The surface this binder covers is a mixed one. Greasy isoleucines, valines and leucines line its strands, and the loops around them carry a cluster of aspartates and a glutamate. A good partner must therefore satisfy oil and negative charge side by side. The target is a 3-keto-disaccharide hydrolase domain-containing protein from Alphaproteobacteria, and the binder is a nanobody. No binding was measured for anything that follows: structures and outcomes alike were computed.

The target sequence: MRGDESGVASSQEPPRSGNAQTRRGVIGAAALSIASLRSPAALAAPQDVVGTRLETRAIRAIGVETARTDYQGRAALRATALESAPELDRLVVLDTPDFGDGVIEAWISGAPSATASATARGFVGVAFRVHDEAKLEAIYVRPTNGRAEDQLRRNHAVQYISHPDHPWERLRAETPAKYETYVDLEPGRWTHVRIVVAGAKALLHVDGAVQPTLIVGDLKHGANAKGAVALWIGPGTLAHFSDVRVTLGAS
The starting nanobody, our first template: EVQLVESGGGLVQPGGSLRLSCAASGRTIYIFAEAWFRQAPGQEREFVAGITISDGSTLYADSVRGRFTNSRDNSKNTLYLQMNSLRAEDTAVYYCAAARRGDLQGLRNRGDLDYWGQGTLVTVSS

Predicted structure:
């Protein structure tokens, strides 16, 4: 998975430690659930109350090294892309029931890793309905594009992909602008994402915006696909994730 | 669900070598680690070797250390056990197993394995 496409010397190698899970009470239920910005919506029905916290629920790292750390005021899972897996998606798989419909929320941050080639650009996001590291749906951001002076790069700050058949290159070539959009981003800064998935439709909300930043009306694996939820890391990326929550829809 | 299918068993002379394979299919994205166990006639199933999928860290029973090598091809979801310098006491049915969660040392405990194959027979005899 790769690729920033603009005239910046960006990496075409797209999308990815170890400390003990730092479980400072910051992401602990009491402190975070009382007044935090990411308090879940009111819990009206039992079937929509399933959350995944990175401290206890990450079960598999693919193509990344992970560590627990504090990052810019949040307890976080750091994930650093390994150079040895440039062609496959880089994932941290979460221990959830299979996800079909529902909501995924996370604070995410991406920047080029210290060991990356000069072309890395910090791609980071969320994968869902994951079958394996080569078959998944994902929405990710390209932080270096969010405030780029080149307008075309700015318009490519957010990307949907569906692997293997609909990588960003194909989507852009066949349907320019349809699966990508602008949003303000800075490398290494926290960005909140909320992805609402229902049937073949996914809506991305960034930083609490009421209007969706990206609307995907035709998820390429179809309305009935189910699979894992994973954190998605671009090539050459140092990523951080915090307060990851998965809410399953009614089955 | 996860299905595990072993292959590669057979008859081999003492001092010989054999390579076992275990193909995993189904919902394998959730698997944390895999292991080999073996069961000789009249004995309980015992741990042979384990491996984590994410970083390839391995663990071996003392009786096989230095003779057996556990490895995995993640692109094929296939676990291998290279068995060298085989001895009569290595005769057993060899089982592939997988764990959804835990840690490397926990693979020694058959109760912590969530999925099992049906086994492949290895006979070491002159």
């Amino acid at each position: 998975m790769r690729g920033d496409e603009s005239g910046v010397a960006s990496s075409q190698e797209p999308p990815r430690s170890g400390n003990a899970q730092t479980r400072r009470g910051v992401i602990g239920a009491a402190a975070l659930s009382i007044a935090s910005l990411r308090s879940p919506a009111a819990l009206a029905a039992p079937q929509d109350v399933v959350g995944t916290r990175l401290e206890t629920r990450a079960i598999r790292a693919i193509g990344v090294e992970t560590a627990r750390t504090d990052y810019q005021g949040r307890a976080a899972l750091r994930a650093t892309a390994l150079e040895s897996a440039p062609e496959l998606d880089r994932l941290v798989v979460l221990d959830t029931p299979d996800f079909g419909d529902g909501v995924i929320e996370a604070w995410i941050s991406g920047a080029p890793s210290a060991t990356a080639s000069a072309t890395a650009r910090g791609f980071v996001g969320v994968a869902f309905r994951v079958h394996d590291e080569a078959k998944l749906e994902a929405i990710y951001v390209r932080p270096t594009n969010g405030r780029a002076e080149d307008q075309l790069r700015r318009n490519h700050a957010v990307q949907y992909i569906s692997h293997p058949d609909h990588p960003w290159e194909r989507l852009r070539a066949e349907t320019p602008a349809k699966y990508e959009t602008y949003v303000d981003l800075e490398p290494g800064r926290w960005t909140h994402v909320r992805i609402v998935v229902a049937g073949a439709k996914a809506l991305l909300h960034v930083d609490g915006a009421v209007q969706p930043t990206l609307i995907v009306g035709d998820l390429k694996h179809g309305a009935n696909a189910k699979g894992a939820v994973a954190l998605w890391i671009g090539p050459g990326t140092l990523a951080h994730f915090s307060d990851v929550r998965v809410t399953l829809g009614a089955s | 669900e996860v299905q595990l299918v072993e292959s590669g068993g057979g008859l081999v002379q003492p001092g010989g070598s054999l390579r076992l394979s275990c193909a995993a299919s189904g919902r394998t994205i959730y698997i944390f680690a895999e292991a080999w166990f073996r069961q000789a006639p009249g004995q309980e199933r015992e741990f042979v070797a384990g491996i984590t999928i994410s970083d390839g860290s391995t663990l071996y029973a003392d009786s096989v250390r230095g003779r057996f090598t556990n490895s995995r091809d993640n692109s094929k979801n296939t676990l291998y056990l290279q068995m060298n310098s085989l001895r009569a006491e290595d005769t057993a049915v060899y089982y592939c197993a997988a764990a959804r969660r835990g840690d490397l040392q926990g693979l020694r405990n058959r109760g912590d394995l969530d999925y099992w194959g049906q086994g492949t027979l290895v006979t070491v005899s002159s």

Residues were numbered sequentially along each chain. In the starting model, the binder's CDR1 did much of the work. R27 formed a salt bridge with target D98, I29 packed against V93, V130 and D132, and Y30 lay on I59 and A228 while hydrogen bonding to D98. From CDR3, R100 and R101 both paired with target D95. From CDR2, the side chain of S54 hydrogen bonded to the backbone of A61.

## Trial 1: R100K

The first substitution swapped one positive residue for another in CDR3, and the R100K variant was predicted to bind the target less avidly than the template. R100 had made a salt bridge with target D95 and a hydrogen bond to the backbone of T96. With lysine, the model settled on no dependable arrangement, so the new contacts could not be read. Lysine kept the charge but had fewer groups for hydrogen bonding, which may have been the cost. The template stayed as it was.

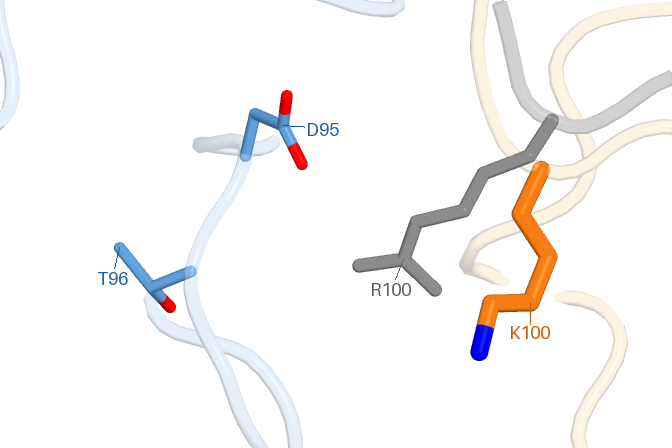
R100K in close-up, with the old side chain in gray, the new one in orange, and target residues D95 and T96 in blue. These views use one predicted model apiece and draw its polar contacts as dashes; the text follows the consensus of the predictions, so the two can differ.

## Trial 2: I31L

Next came a swap between two greasy side chains of equal size in CDR1. As long as I31L was included, the binder was expected to underperform the template. I31 had only grazed target R60, and the leucine version gave no pose worth trusting. The contacts did not explain the loss, and the template was again unchanged.

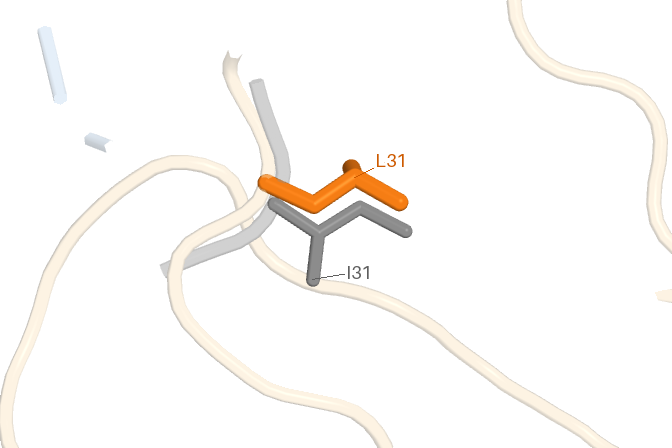
I31L in close-up, with the old side chain in gray and the new one in orange; no target residue was close enough to be drawn.

## Trial 3: S54T

This substitution, in CDR2, added one methyl group. It seemed that S54T left predicted affinity for the target higher, and it was carried forward. The S54 side chain had hydrogen bonded to the backbone of A61. T54 bonded instead to the backbone of I59 and also packed against that residue. Threonine kept the hydroxyl and brought a little extra grease, a plausible fit beside an isoleucine.

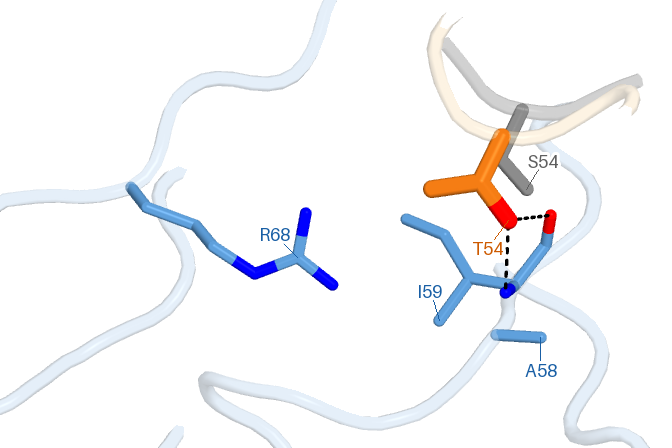
S54T in close-up, with the old binder laid onto the new pose: old side chain gray, new one orange, and target residues A58, I59 and R68 blue.

## Trial 4: I31L

The same CDR1 substitution returned, now on the template carrying T54. The I31L variant was predicted to bind far less avidly than the template, a larger drop than before. In this template the backbone of I31 hydrogen bonded to target R60. With leucine, the modelled interface again could not be relied on. A backbone bond does not depend directly on the side chain, so the contacts left the result unexplained. I31 remained.

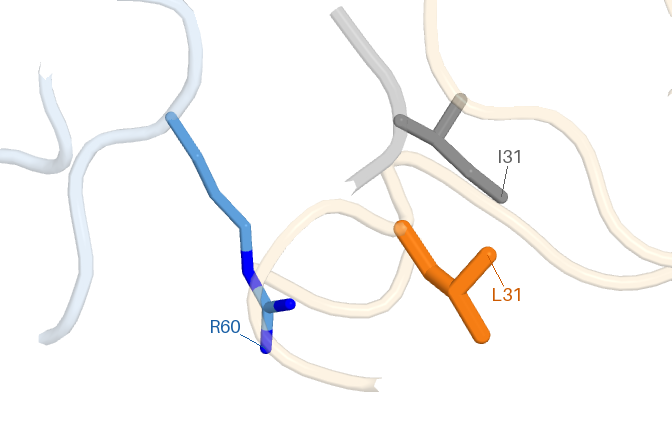
I31L in close-up on the T54 template, with the old side chain in gray, the new one in orange and target residue R60 in blue.

## Trial 5: R100K

Lysine was tried once more at position 100, and as long as R100K was included, the binder was expected to fall far short of the template. R100 now made its salt bridge with target D98 rather than D95. The lysine version once more lacked a trustworthy pose. Since lysine is also positive, charge alone seemed not to be enough here; arginine's greater capacity for hydrogen bonding was a possible difference. R100 was kept.

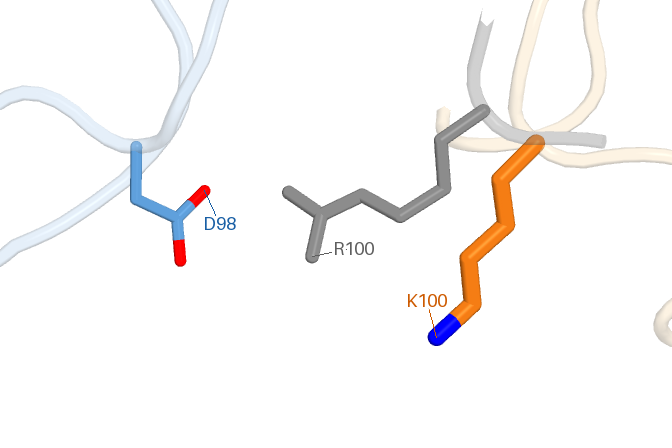
R100K in close-up on the T54 template, with the old side chain in gray, the new one in orange and target residue D98 in blue.

## Trial 6: Y30L

Here a CDR1 tyrosine gave way to a smaller, purely greasy leucine. It appeared that Y30L left predicted affinity higher, and it joined S54T in the template. Y30 had packed against target D98 and hydrogen bonded to it. L30 packed on V93 and H131 instead, and the whole pose shifted. I29 gained packing on R60 and A61, while T54 lost its contacts with I59. A greasy side chain plausibly suited V93 better than it would have suited an aspartate, though the shift makes that only part of the story.

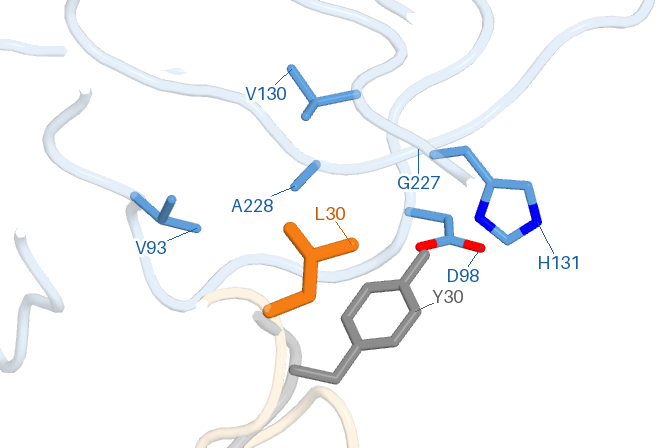
Y30L in close-up, with the old side chain in gray, the new one in orange, and target residues V93, D98, V130, H131, G227 and A228 in blue.

## Trial 7: R101V

This substitution removed a positive charge from CDR3. The R101V variant was predicted to bind the target far less avidly than the template. R101 had held a salt bridge with target D95 and packed along T96 and P97; V101 was left with only a faint touch on D95. R27 did pick up a hydrogen bond to the backbone of H131, but that evidently did not compensate. The likely reason was simple: valine is uncharged and cannot pair with an aspartate. R101 stayed.

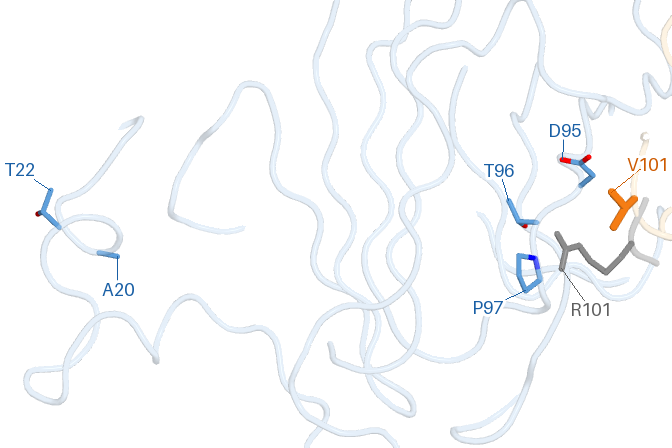
R101V in close-up, with the old side chain in gray, the new one in orange, and target residues A20, T22, D95, T96 and P97 in blue.

## Trial 8: F32K

Now a charged lysine replaced an aromatic residue in CDR1. As long as F32K was included, the binder was expected to trail the template by a wide margin. F32 had packed against six target residues: A58, I59, R60, V93, L94 and D95. No reliable pose emerged for K32. A positive charge was probably a poor replacement for a ring in a site lined with greasy residues, with R60 close by. The template kept F32.

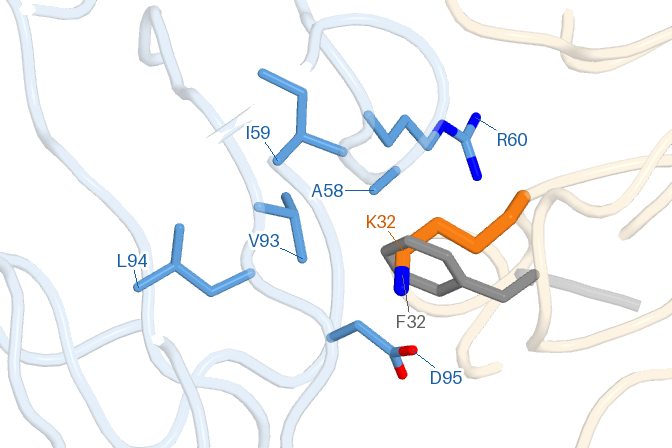
F32K in close-up, with the old side chain in gray, the new one in orange, and target residues A58, I59, R60, V93, L94 and D95 in blue.

## Trial 9: R27Y

At the start of CDR1, an arginine became a tyrosine. It seemed that R27Y left predicted affinity for the target much lower. R27 had formed a salt bridge with target D89 and packed on D132 and A134. The tyrosine variant's pose was too uncertain to interpret, but the neutral side chain could not have replaced that salt bridge, which probably mattered among so many acids. R27 was retained.

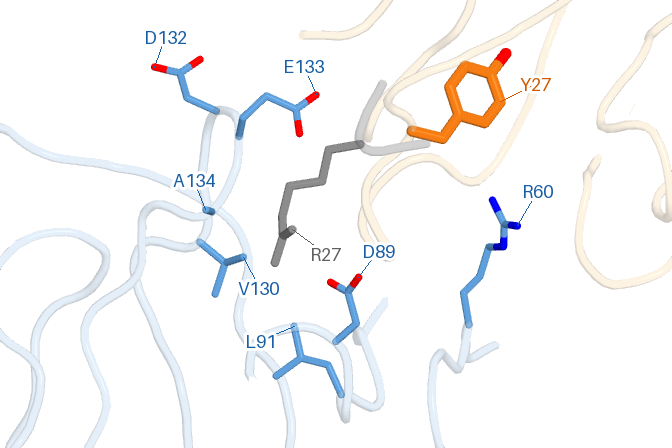
R27Y in close-up, with the variant laid onto the earlier design's pose: old side chain gray, new one orange, and target residues R60, D89, L91, V130, D132, E133 and A134 blue.

## Trial 10: I31V

Position 31 came up again, this time with a slightly smaller greasy residue. The I31V variant was predicted to bind less avidly than the template. The backbone hydrogen bond to target R60 survived, but the pose shifted around it. I29 gave up its packing on R60 and A61 for contact with D132, while R27 and T54 gained hydrogen bonds to H131 and to the backbone of I59. Lost greasy packing may have outweighed those gains. I31 held its place.

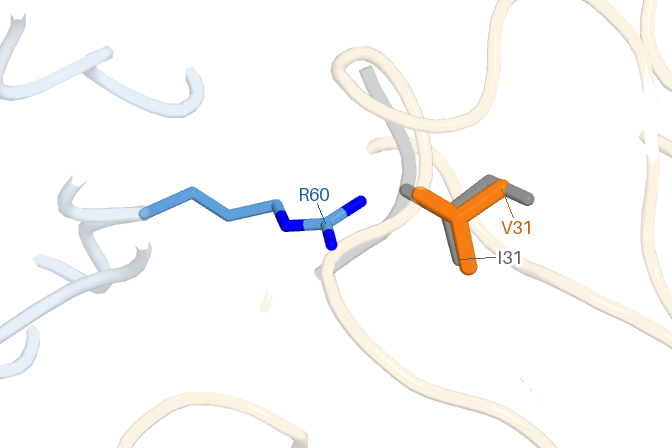
I31V in close-up, with the old binder laid onto the new pose: old side chain gray, new one orange, and target residue R60 blue.

## Trial 11: I29P

Proline then replaced isoleucine in the middle of CDR1. As long as I29P was included, the binder was expected to do far worse than the template. I29 had packed on target R60, A61, I62 and V93, and no dependable pose was found for P29. Proline is smaller and stiffens the backbone, so it may have cost both packing and the loop's shape. The template did not change.

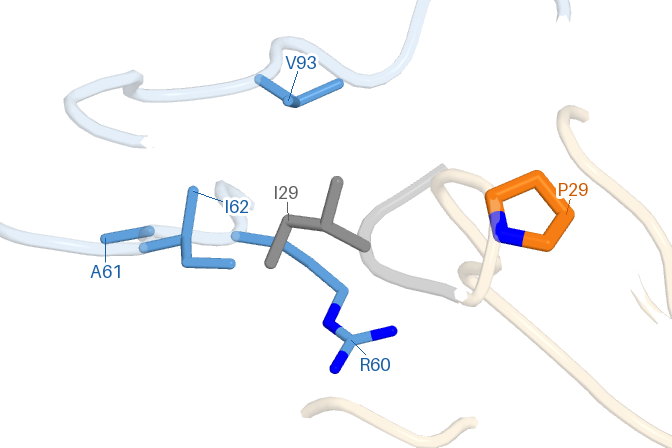
I29P in close-up, with the variant laid onto the earlier design's pose: old side chain gray, new one orange, and target residues R60, A61, I62 and V93 blue.

## Trial 12: G26V

This substitution put a branched side chain where there had been none. It appeared that G26V left predicted affinity much lower. G26 had made no steady contact with the target, and V26 came without a credible pose, so the contacts offered no explanation. Glycine's unusual backbone freedom may have mattered to the loop. G26 remained.

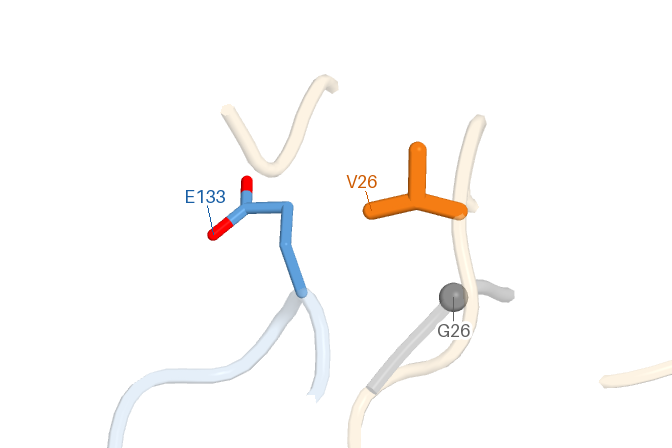
G26V in close-up, with the old residue in gray, the new side chain in orange and target residue E133 in blue.

## Trial 13: L30R

The leucine brought in at position 30 was exchanged for arginine. The L30R variant was predicted to bind far less avidly than the template. L30 had packed on target V93 and H131, and the arginine version yielded no pose to lean on. A charged side chain was probably unwelcome against V93. L30 stayed.

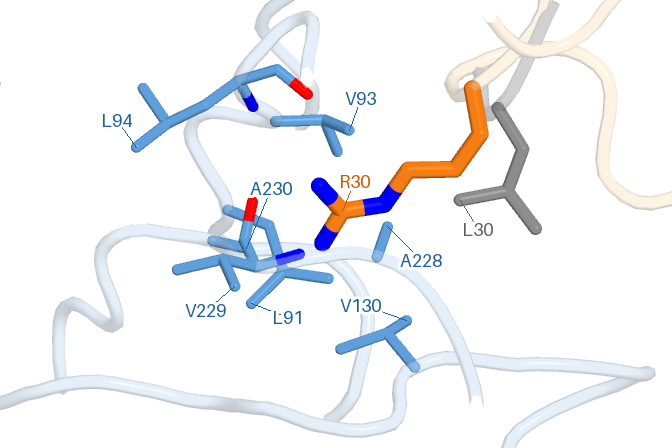
L30R in close-up, with the variant laid onto the earlier design's pose: old side chain gray, new one orange, and target residues L91, V93, L94, V130, A228, V229 and A230 blue.

## Trial 14: I31L

I31L was tested for a third time, now with leucine rather than tyrosine next door at position 30. As long as I31L was included, the binder was expected to outbind the template, and the substitution was carried forward. The backbone hydrogen bond to target R60 persisted. R27 gained hydrogen bonds to the backbones of H131 and K135, and I29 moved its packing from R60 and A61 to L91. Trial 4's template had differed from this one only at residue 30, so the effect of I31L seemed to depend on that neighbor.

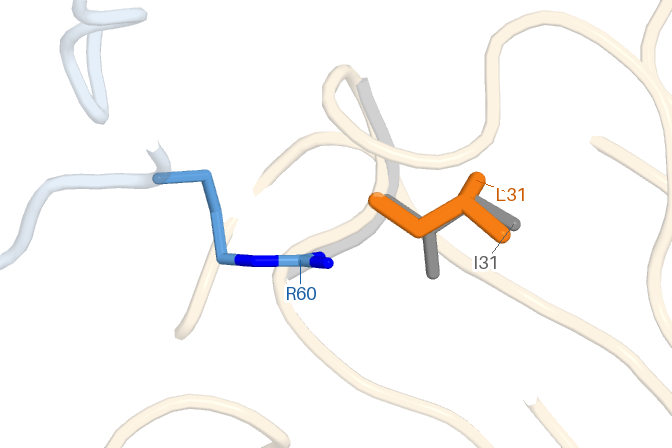
I31L in close-up on the template carrying L30 and T54, with the old side chain in gray, the new one in orange and target residue R60 in blue.

## Trial 15: F32M

Finally, the CDR1 phenylalanine was replaced by methionine, which is greasy but not aromatic. It seemed that F32M left predicted affinity lower. M32 still packed on target R60, V93 and D95 but lost A58, I59 and L94. L30 gained V130, while E1 lost its backbone hydrogen bond with D132, and R27 and I29 each dropped a contact. The flat, broad ring probably covered this patch better than a flexible chain. F32 was kept.

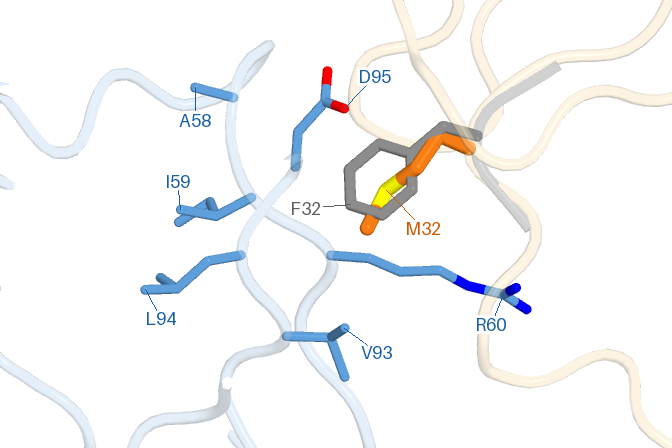
F32M in close-up, with the old side chain in gray, the new one in orange, and target residues A58, I59, R60, V93, L94 and D95 in blue.

## What this target wants from a binder

The best design overall was the one from trial 14, which carried Y30L, I31L and S54T. It was predicted to bind far better than the starting nanobody, with moderate confidence in its interface.

The final binder sequence: EVQLVESGGGLVQPGGSLRLSCAASGRTILLFAEAWFRQAPGQEREFVAGITITDGSTLYADSVRGRFTNSRDNSKNTLYLQMNSLRAEDTAVYYCAAARRGDLQGLRNRGDLDYWGQGTLVTVSS

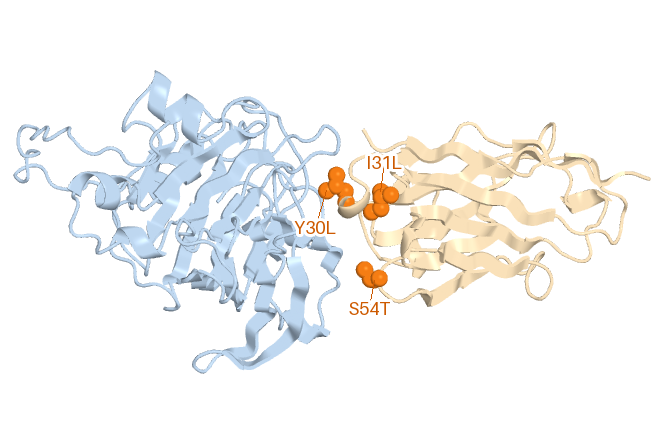
The whole final complex, with the target in pale blue, the binder in pale orange, and the side chains that differ from the start as orange spheres.

The predictions favored arginines facing the target's acids. R101 held D95, and losing its charge was costly. R100 paired with D95 or D98, and lysine fell short both times, so arginine itself seemed to be needed. R27 worked among D89, D132 and their neighbors, where a neutral tyrosine did poorly.

They favored grease in the middle of CDR1. F32 looked best as an aromatic, since methionine lost ground and lysine lost far more. Position 30 preferred leucine to tyrosine and tolerated arginine badly. I29 was better left alone than turned into proline.

Two lessons carry more doubt. Leucine at 31 helped only once leucine was at 30, so those positions are best considered together. Threonine at 54 beat serine, but its contacts moved in later models, so the reason is uncertain.

What to avoid, on these predictions, is charge in the greasy center, loss of positive charge opposite the acids, and bulk at G26, even though that glycine hardly met the target.